Scientist: The target is a mycobacterial deazaflavin-dependent oxidoreductase of the nitroreductase family.

Target sequence: MSESNTVPPWVNKMVRGVLRSPLHPVLSSNIALFTFTGRKSGKEYNVAATYVRDGDVLTVFTDRAWAKNLRDGRAVTALVRGKRLDGTAELTTGPQIAGPLAELLHKVPRDAKYHNVRRNADGSFNQSDIDRAAAGESMVTIRLS

Starting minibinder sequence: MSEYERMMRRSVQDPEFRRALQALVDQINEVRAEKGKPPLPKGFDAEKTPVDEAVEVLDQAIGAMIELITDAADAD

Co-folded model of the target and the binder:
């Protein structure tokens, strides 16, 4: 929709600073900026989230309410490794997202704390914690066009 | 230690990376202060902060950045 009135200037400054610095390879490989229209307000919003990519699909997990705007094929733009990519979003909930969540945690272990997933004595992620996290979260899948 | 964790540890040893991290932490805490929030990470010194602490700071900065960018969208 036409108007870029919802992104505070400090967001752009912070993102640009990261992309122009040595932080870029570390942060951009696993964090993307997603832009979408709010379903109630019609306003444009930005969220930053950890993602994993498999081909033309990005996957994100969150317990946050903004995920409700990313479903039913709704349009989303992602800034991934400095590139703007367009896609459509679907939302999945239920215990079946535990497997994909575990896969994300293996790729991005720092995220375990954001999902309250502890490590076992042998270093593996606690499965009961993964199941609990999955029960309280949504999986957003974005199919890139 | 995972490959991801080894990458983080190598990165925070690089002086240029450390300066960029300091700048990011300063930006985060400027925004947090404007919103009435305490600093998170509490601080970082590119010259002096030990490597183990720098890894933790990097991790906290990532989380804090995500939170700050994302907060407005939850209301919709």
């Amino acid at each position: 929709m036409s108007e870029s009135n919802t992104v505070p200037p400090w967001v752009n400054k912070m993102v640009r600073g990261v992309l122009r610095s040595p932080l870029h390879p570390v942060l951009s490989s696993n964090i993307a900026l997603f832009t979408f229209t709010g379903r109630k307000s019609g306003k444009e919003y930005n969220v930053a989230a950890t993602y994993v990519r498999d081909g033309d699909v990005l996957t994100v997990f969150t317990d946050r309410a903004w995920a409700k705007n990313l479903r039913d094929g709704r349009a989303v733009t992602a800034l991934v490794r400095g590139k703007r990519l367009d896609g459509t979003a679907e939302l999945t909930t239920g215990p079946q997202i535990a497997g994909p969540l575990a896969e994300l945690l293996h790729k991005v272990p720092r995220d375990a704390k954001y999902h309250n997933v502890r490590r076992n004595a042998d270093g593996s992620f606690n499965q009961s914690d993964i199941d609990r996290a999955a029960a309280g979260e949504s999986m957003v899948t974005i199919r890139l066009s | 230690m995972s490959e991801y964790e080894r990458m983080m540890r190598r990165s925070v040893q690089d002086p240029e990376f450390r300066r960029a991290l300091q700048a990011l932490v300063d930006q985060i805490n400027e925004v947090r202060a404007e919103k009435g929030k305490p600093p998170l990470p509490k601080g970082f010194d590119a010259e002096k902060t030990p490597v183990d602490e720098a890894v933790e700071v990097l991790d906290q900065a990532i989380g804090a950045m995500i939170e700050l960018i994302t907060d407005a969208a939850d209301a919709d």

Colleague: Every structure and outcome here is a computed prediction, and no binding has been measured.

Scientist: The first candidate is Thr70→Ala + Asp76→Asn. The binder's Thr70 touches target Val47 and Trp66 and hydrogen-bonds to the Ala48 backbone. Its terminal Asp76 hydrogen-bonds to target Arg39, Lys40, Ser41 and Tyr45. What happens?

Colleague: The pair is predicted to strengthen binding and becomes the working design. Ala70 rests against target Arg64, while Asn76 leaves the loop and keeps Tyr45, bonding through its backbone. The lost hydrogen bonds don't explain a gain, and this candidate alone can't separate the mutations.

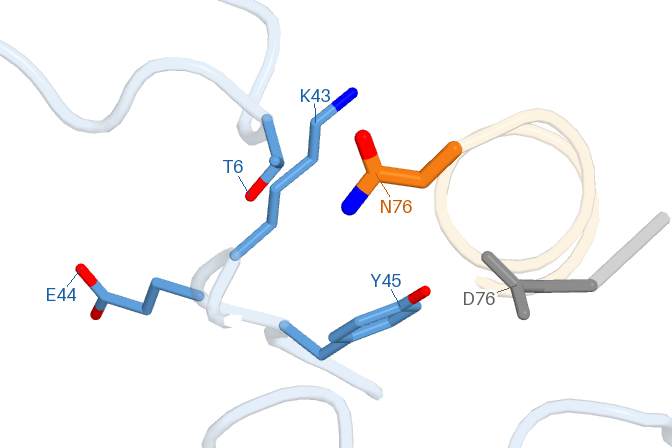
Asp76→Asn near target Lys43, Glu44 and Tyr45, with the old binder overlaid on the new pose, the old side chain gray, the new one orange and target residues blue. The close-ups each come from a single predicted structure, whose polar contacts are dashed; the text counts only contacts that most of the models share.

Scientist: What about Val31→Glu + Asp71→Asn? Val31, in the binder's second helix, contacts target Trp10, and Asp71, in the third, forms a salt bridge with target Arg64.

Colleague: That is a far poorer predicted binder. Glu31 still meets Trp10, and Asn71 makes a neutral hydrogen bond to Arg64. Putting a charge against an aromatic ring could be costly, as could giving up the ion pair.

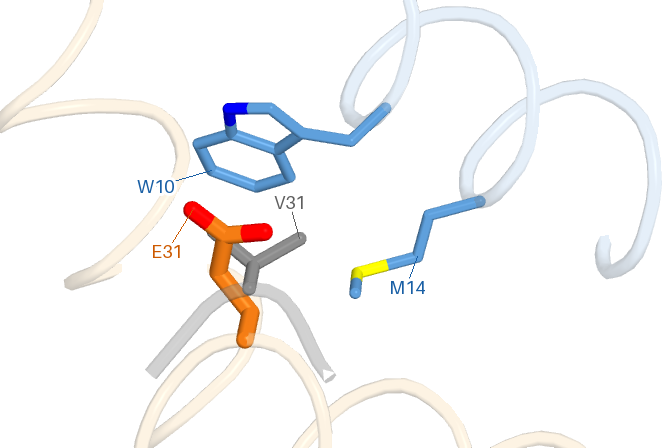
Val31→Glu beside target Trp10 and Met14.

Scientist: And Glu16→Ala, where the binder's second helix touches target Pro22?

Colleague: It is predicted to be tolerated, with no real gain, so Glu16 stays. Alanine only grazes Pro22, which suggests that this contact contributes little.

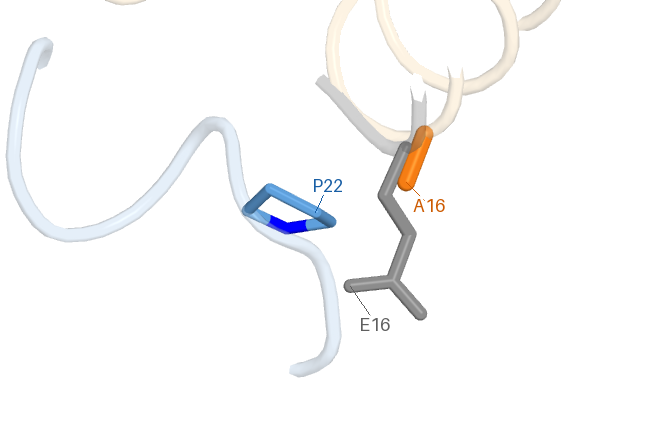
Glu16→Ala beside target Pro22.

Scientist: Ser11, in the binder's first helix, only brushes target Val26. How does Ser11→Ile fare?

Colleague: It is predicted to weaken binding. Ile11 and binder Met8 now lie against Val26, but binder Met7 loses it, and binder Asp59 loses its salt bridges to target Arg110 and Lys113. The branched side chain may displace an existing fit more than it adds to it.

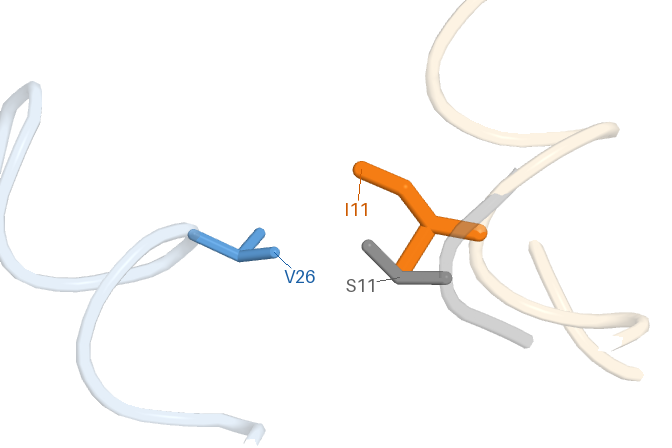
Ser11→Ile beside target Val26.

Scientist: Take Gly63→Leu, in the binder's third helix. The glycine makes a backbone hydrogen bond to target Tyr114.

Colleague: This is a better predicted binder and becomes the working design. Leu63 nestles against target Arg110 and Tyr114. Binder Tyr4 also gains target Val108 and Pro109 and hydrogen-bonds to Arg110, although Asp59's salt bridges disappear. Leucine probably covers the tyrosine ring and the hydrocarbon part of the arginine, and it generally suits a helix better than glycine does.

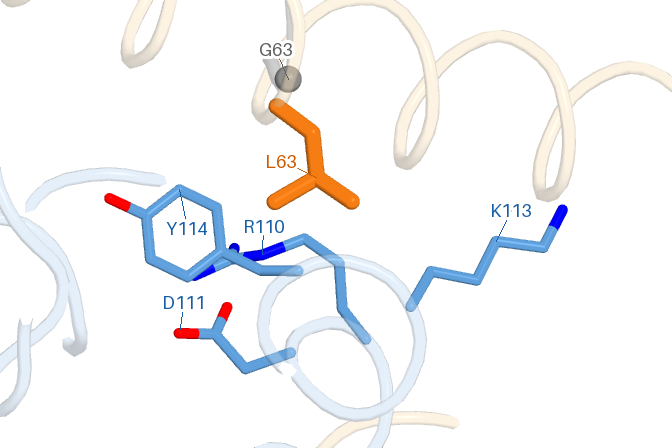
Gly63→Leu among target Arg110, Asp111, Lys113 and Tyr114.

Scientist: With Leu63 in place, binder Glu16 still touches target Pro22. What does Glu16→Ala do now?

Colleague: Predicted binding is again essentially unchanged, and Glu16 remains. The Pro22 contact fades, and binder Glu5 loses a salt bridge to target Arg119, so neither appears essential.

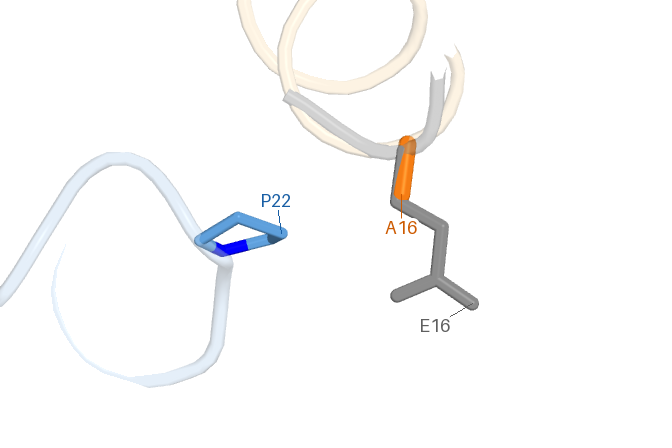
Glu16→Ala next to target Pro22, in the Leu63 background.

Scientist: Consider Asp59→Glu + Asp71→Ser. Binder Asp59 lies against target Arg110, and Asp71 pairs with target Arg64.

Colleague: Together they are predicted to be severely damaging. Glu59 keeps the Arg110 contact, while Ser71 offers Arg64 a hydrogen bond without a charge. Both candidates that neutralize Asp71 fare badly, which points to its salt bridge, though each carries another mutation that could be responsible.

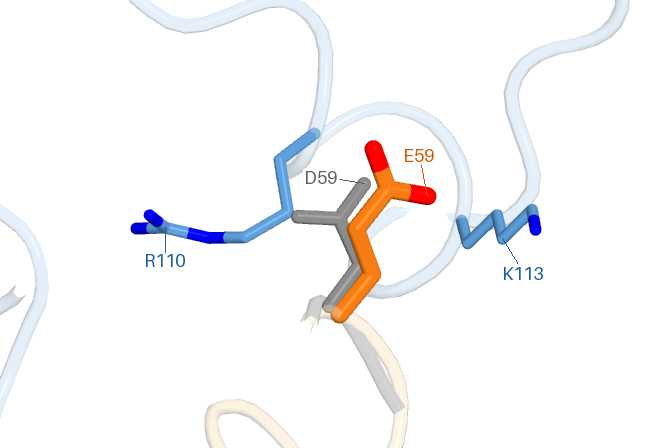
Asp59→Glu near target Arg110 and Lys113.

Scientist: Suppose Ala70→Thr restores the binder's original residue. The alanine currently touches target Arg64.

Colleague: The reversal is predicted to be neutral, and the working design keeps Ala70. Threonine regains the hydrogen bond to the target's Ala48 backbone and retains Arg64, while binder Leu63 loses Tyr114. Since either residue serves here, Asp76→Asn is the likelier source of the first gain, although the background has changed since then.

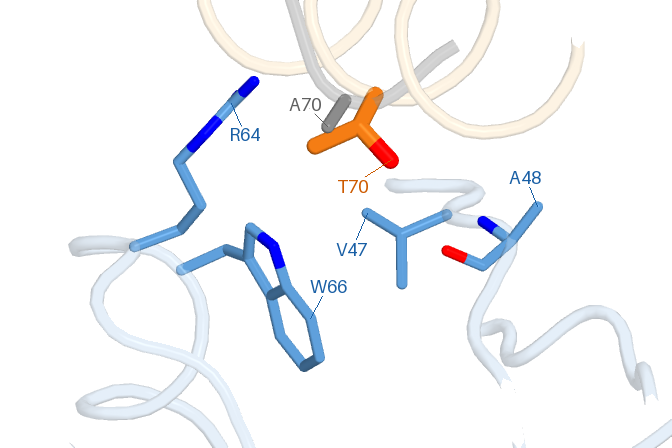
Ala70→Thr among target Val47, Ala48, Arg64 and Trp66.

Scientist: Binder Ile66 sits on the target's strand residues Ile31 and Ala48. What comes of Ile66→Met?

Colleague: It is about as good a predicted binder, so Ile66 stays. Methionine keeps those contacts and reaches target Ala49, while Leu63 again slips off Tyr114. This nonpolar patch seems to accept either a branched or a flexible hydrophobic side chain.

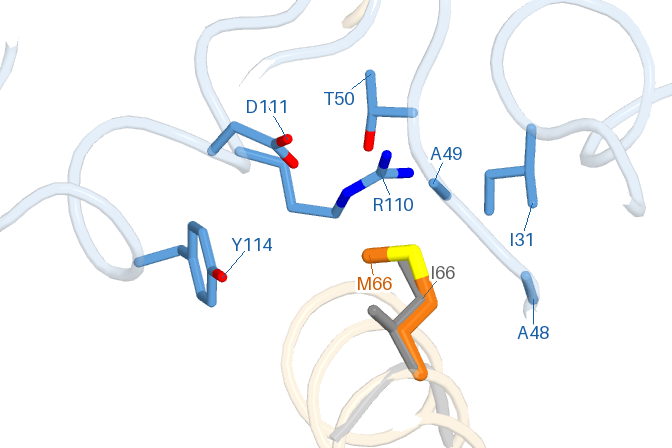
Ile66→Met near target Ile31, Ala48, Ala49 and Thr50.

Scientist: How about Phe17→Ala? This ring on the binder's second helix covers target Pro22, Leu23 and Val26.

Colleague: Binding is predicted to weaken sharply. Ala17 still touches Pro22 and Leu23 but cannot reach Val26. Binder Tyr4 picks up Val26 and loses target Val108 and Pro109. A methyl group probably leaves too much of this hydrophobic patch uncovered, and the neighboring contacts rearrange without making up for it.

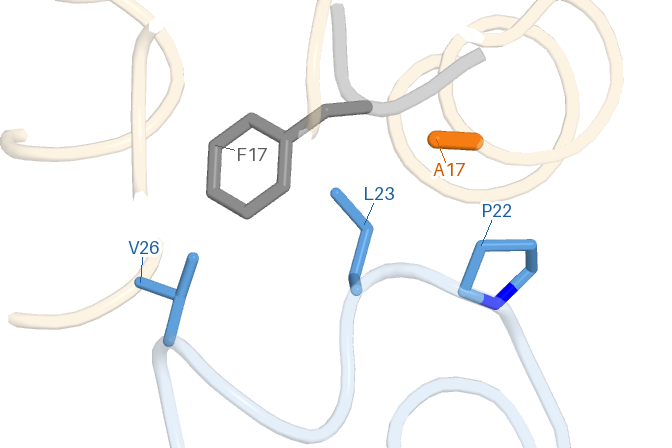
Phe17→Ala beside target Pro22, Leu23 and Val26.

Scientist: Binder Leu63 contacts target Arg110 and Tyr114, with Lys113 nearby. What is the prediction for Leu63→Asp?

Colleague: It is a much poorer predicted binder. Yet Asp63 forms salt bridges with Arg110 and Lys113 and hydrogen-bonds to Tyr114, and binder Asp59 recovers its own salt bridges. Binder Tyr4, meanwhile, loses Val108 and its hydrogen bond to Arg110. Charged groups must shed water to pair up, and these pairs apparently don't replace leucine's nonpolar cover. That also fits leucine's advantage over glycine.

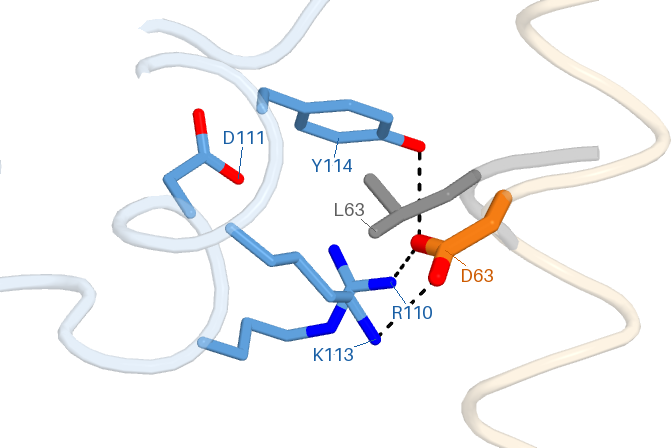
Leu63→Asp among target Arg110, Asp111, Lys113 and Tyr114.

Scientist: One helical turn away, binder Asp59 leans on target Arg110. What does Asp59→Tyr do?

Colleague: That mutation is predicted to be damaging. Tyr59 hydrogen-bonds to the Arg110 backbone and to target Asp111, and binder Glu5 and Glu56 gain salt bridges to Arg110. However, binder Tyr4 loses Val108, Pro109 and its Arg110 hydrogen bond. The added ring may disturb the arrangement around the arginine that Tyr4 relies on.

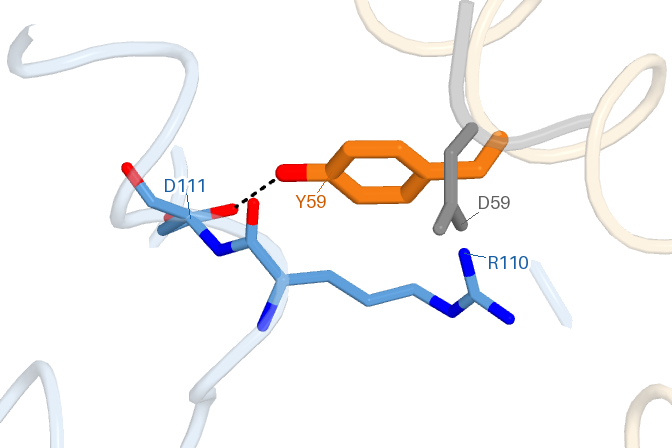
Asp59→Tyr beside target Arg110 and Asp111.

Scientist: Next is Glu16→Ile + Ile62→Tyr. Binder Glu16 touches target Pro22, and Ile62, in the third helix, fits among target Leu27, Ile31 and Arg110.

Colleague: The combination is predicted to weaken binding greatly. Ile16 hardly reaches Pro22. Tyr62 keeps Leu27 and Ile31 and hydrogen-bonds to target Thr50 and Asp111, but both it and Leu63 lose Arg110. Because position 16 tolerates alanine, I suspect the bulky tyrosine, though isoleucine at 16 is untested alone.

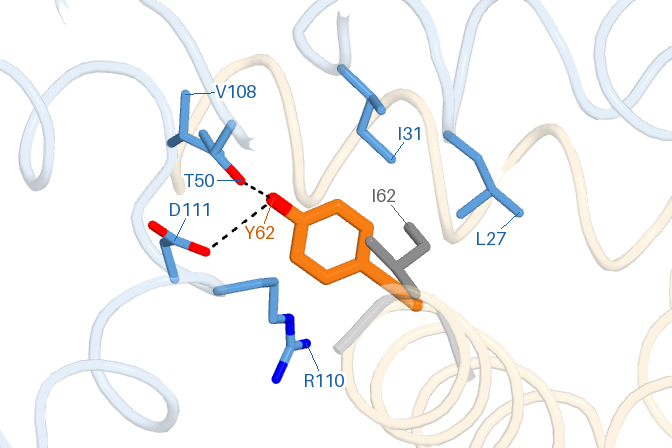
Ile62→Tyr among target Leu27, Ile31, Thr50, Arg110 and Asp111.

Scientist: And Leu21→Val? That leucine, in the binder's second helix, makes only glancing contact with target Leu23.

Colleague: It is predicted to be advantageous, and Val21 joins the working design. Valine likewise just skims Leu23, while binder Met8 loses target Val26 and binder Leu24 loses target Val18. The contacts don't explain the improvement, which might arise from packing within the binder.

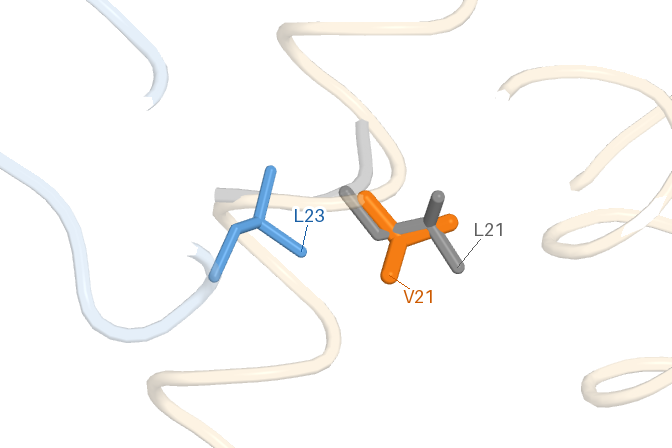
Leu21→Val near target Leu23.

Scientist: What about Ile62→Met + Ala73→Ile? Binder Ile62 contacts target Leu27, Ile31 and Arg110, whereas Ala73 scarcely touches target Tyr45, Asn46 and Val47.

Colleague: The result is a far poorer predicted binder. Met62 keeps the same partners, and Ile73 presses against target Val7, Tyr45, Val47 and Trp66, but binder Tyr4 comes away from Val108, Pro109 and Arg110. Position 62 may need isoleucine's shape, or the added bulk at 73 may shift the helix. Neither mutation is isolated.

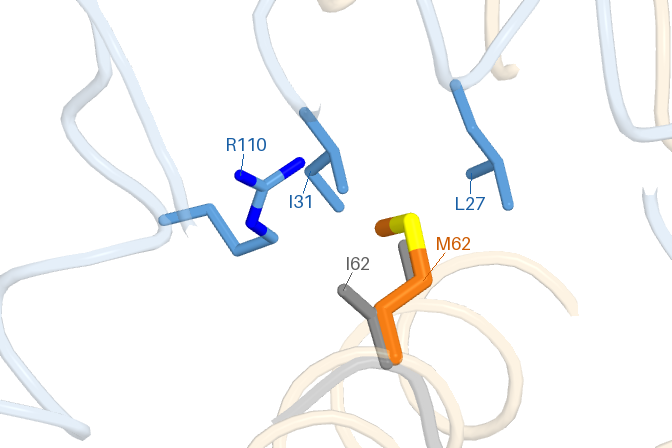
Ile62→Met among target Leu27, Ile31 and Arg110.

Scientist: Gln27, in the binder's second helix, lies against target Met14. How does Gln27→Met compare?

Colleague: Predicted binding stays about level, so Gln27 is kept. Methionine holds on to Met14 and also reaches target Lys13. The position seems to accept a polar or nonpolar side chain of similar length.

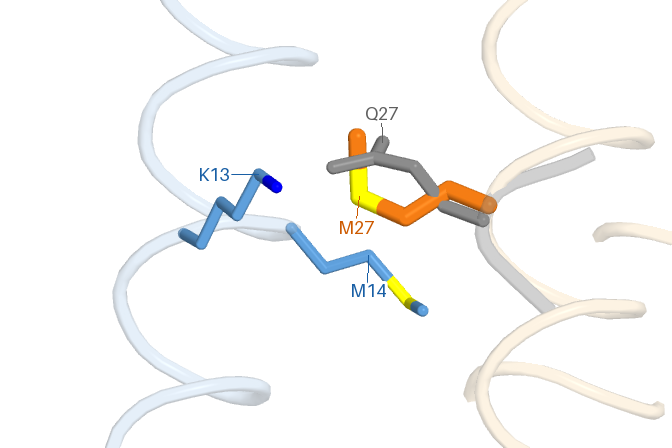
Gln27→Met beside target Lys13 and Met14.

Scientist: Which design comes out best overall?

Colleague: The one carrying Leu21→Val + Gly63→Leu + Thr70→Ala + Asp76→Asn. It is a far better predicted binder than the start, and its interface is modelled with confidence.

Final sequence: MSEYERMMRRSVQDPEFRRAVQALVDQINEVRAEKGKPPLPKGFDAEKTPVDEAVEVLDQAILAMIELIADAADAN

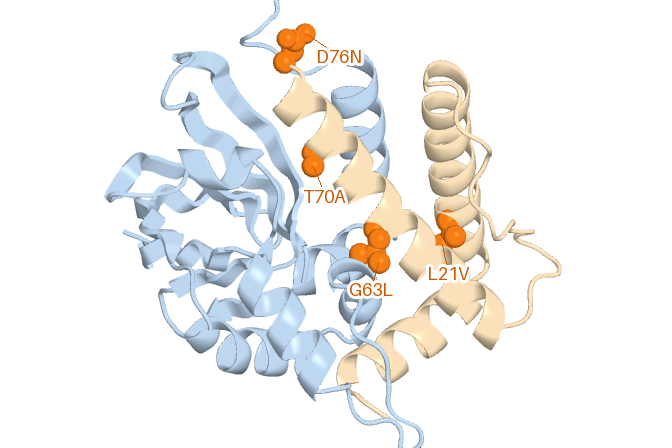
The final complex, with the target pale blue, the binder pale orange and the side chains that differ from the start as orange spheres.

Scientist: So what does this target want from a binder?

Colleague: The predictions favor well-fitted hydrophobic contacts. The clearest are a large nonpolar side chain like Phe17 over target Pro22, Leu23 and Val26, and leucine at binder position 63 against target Arg110 and Tyr114. Position 66 can be isoleucine or methionine over target Ile31 and Ala48. Binder Tyr4 beside target Val108, Pro109 and Arg110 also looks valuable, since several poorer candidates loosen it, although it is never mutated itself.

With less certainty, because the evidence comes from paired mutations, they favor keeping the binder's Ile62 against target Leu27 and Ile31, Val31 against target Trp10, a small residue at 73 and a negative charge at 71 for target Arg64. They also favor Val21 and probably Asn76, for reasons the contacts leave unclear, while positions 16, 27 and 70 tolerate the single changes tried.

They argue against shrinking Phe17, putting aspartate at 63, or adding bulk at 11 or 59. Around the target's Arg110 especially, extra salt bridges and hydrogen bonds do not improve predicted binding when they cost nonpolar contact.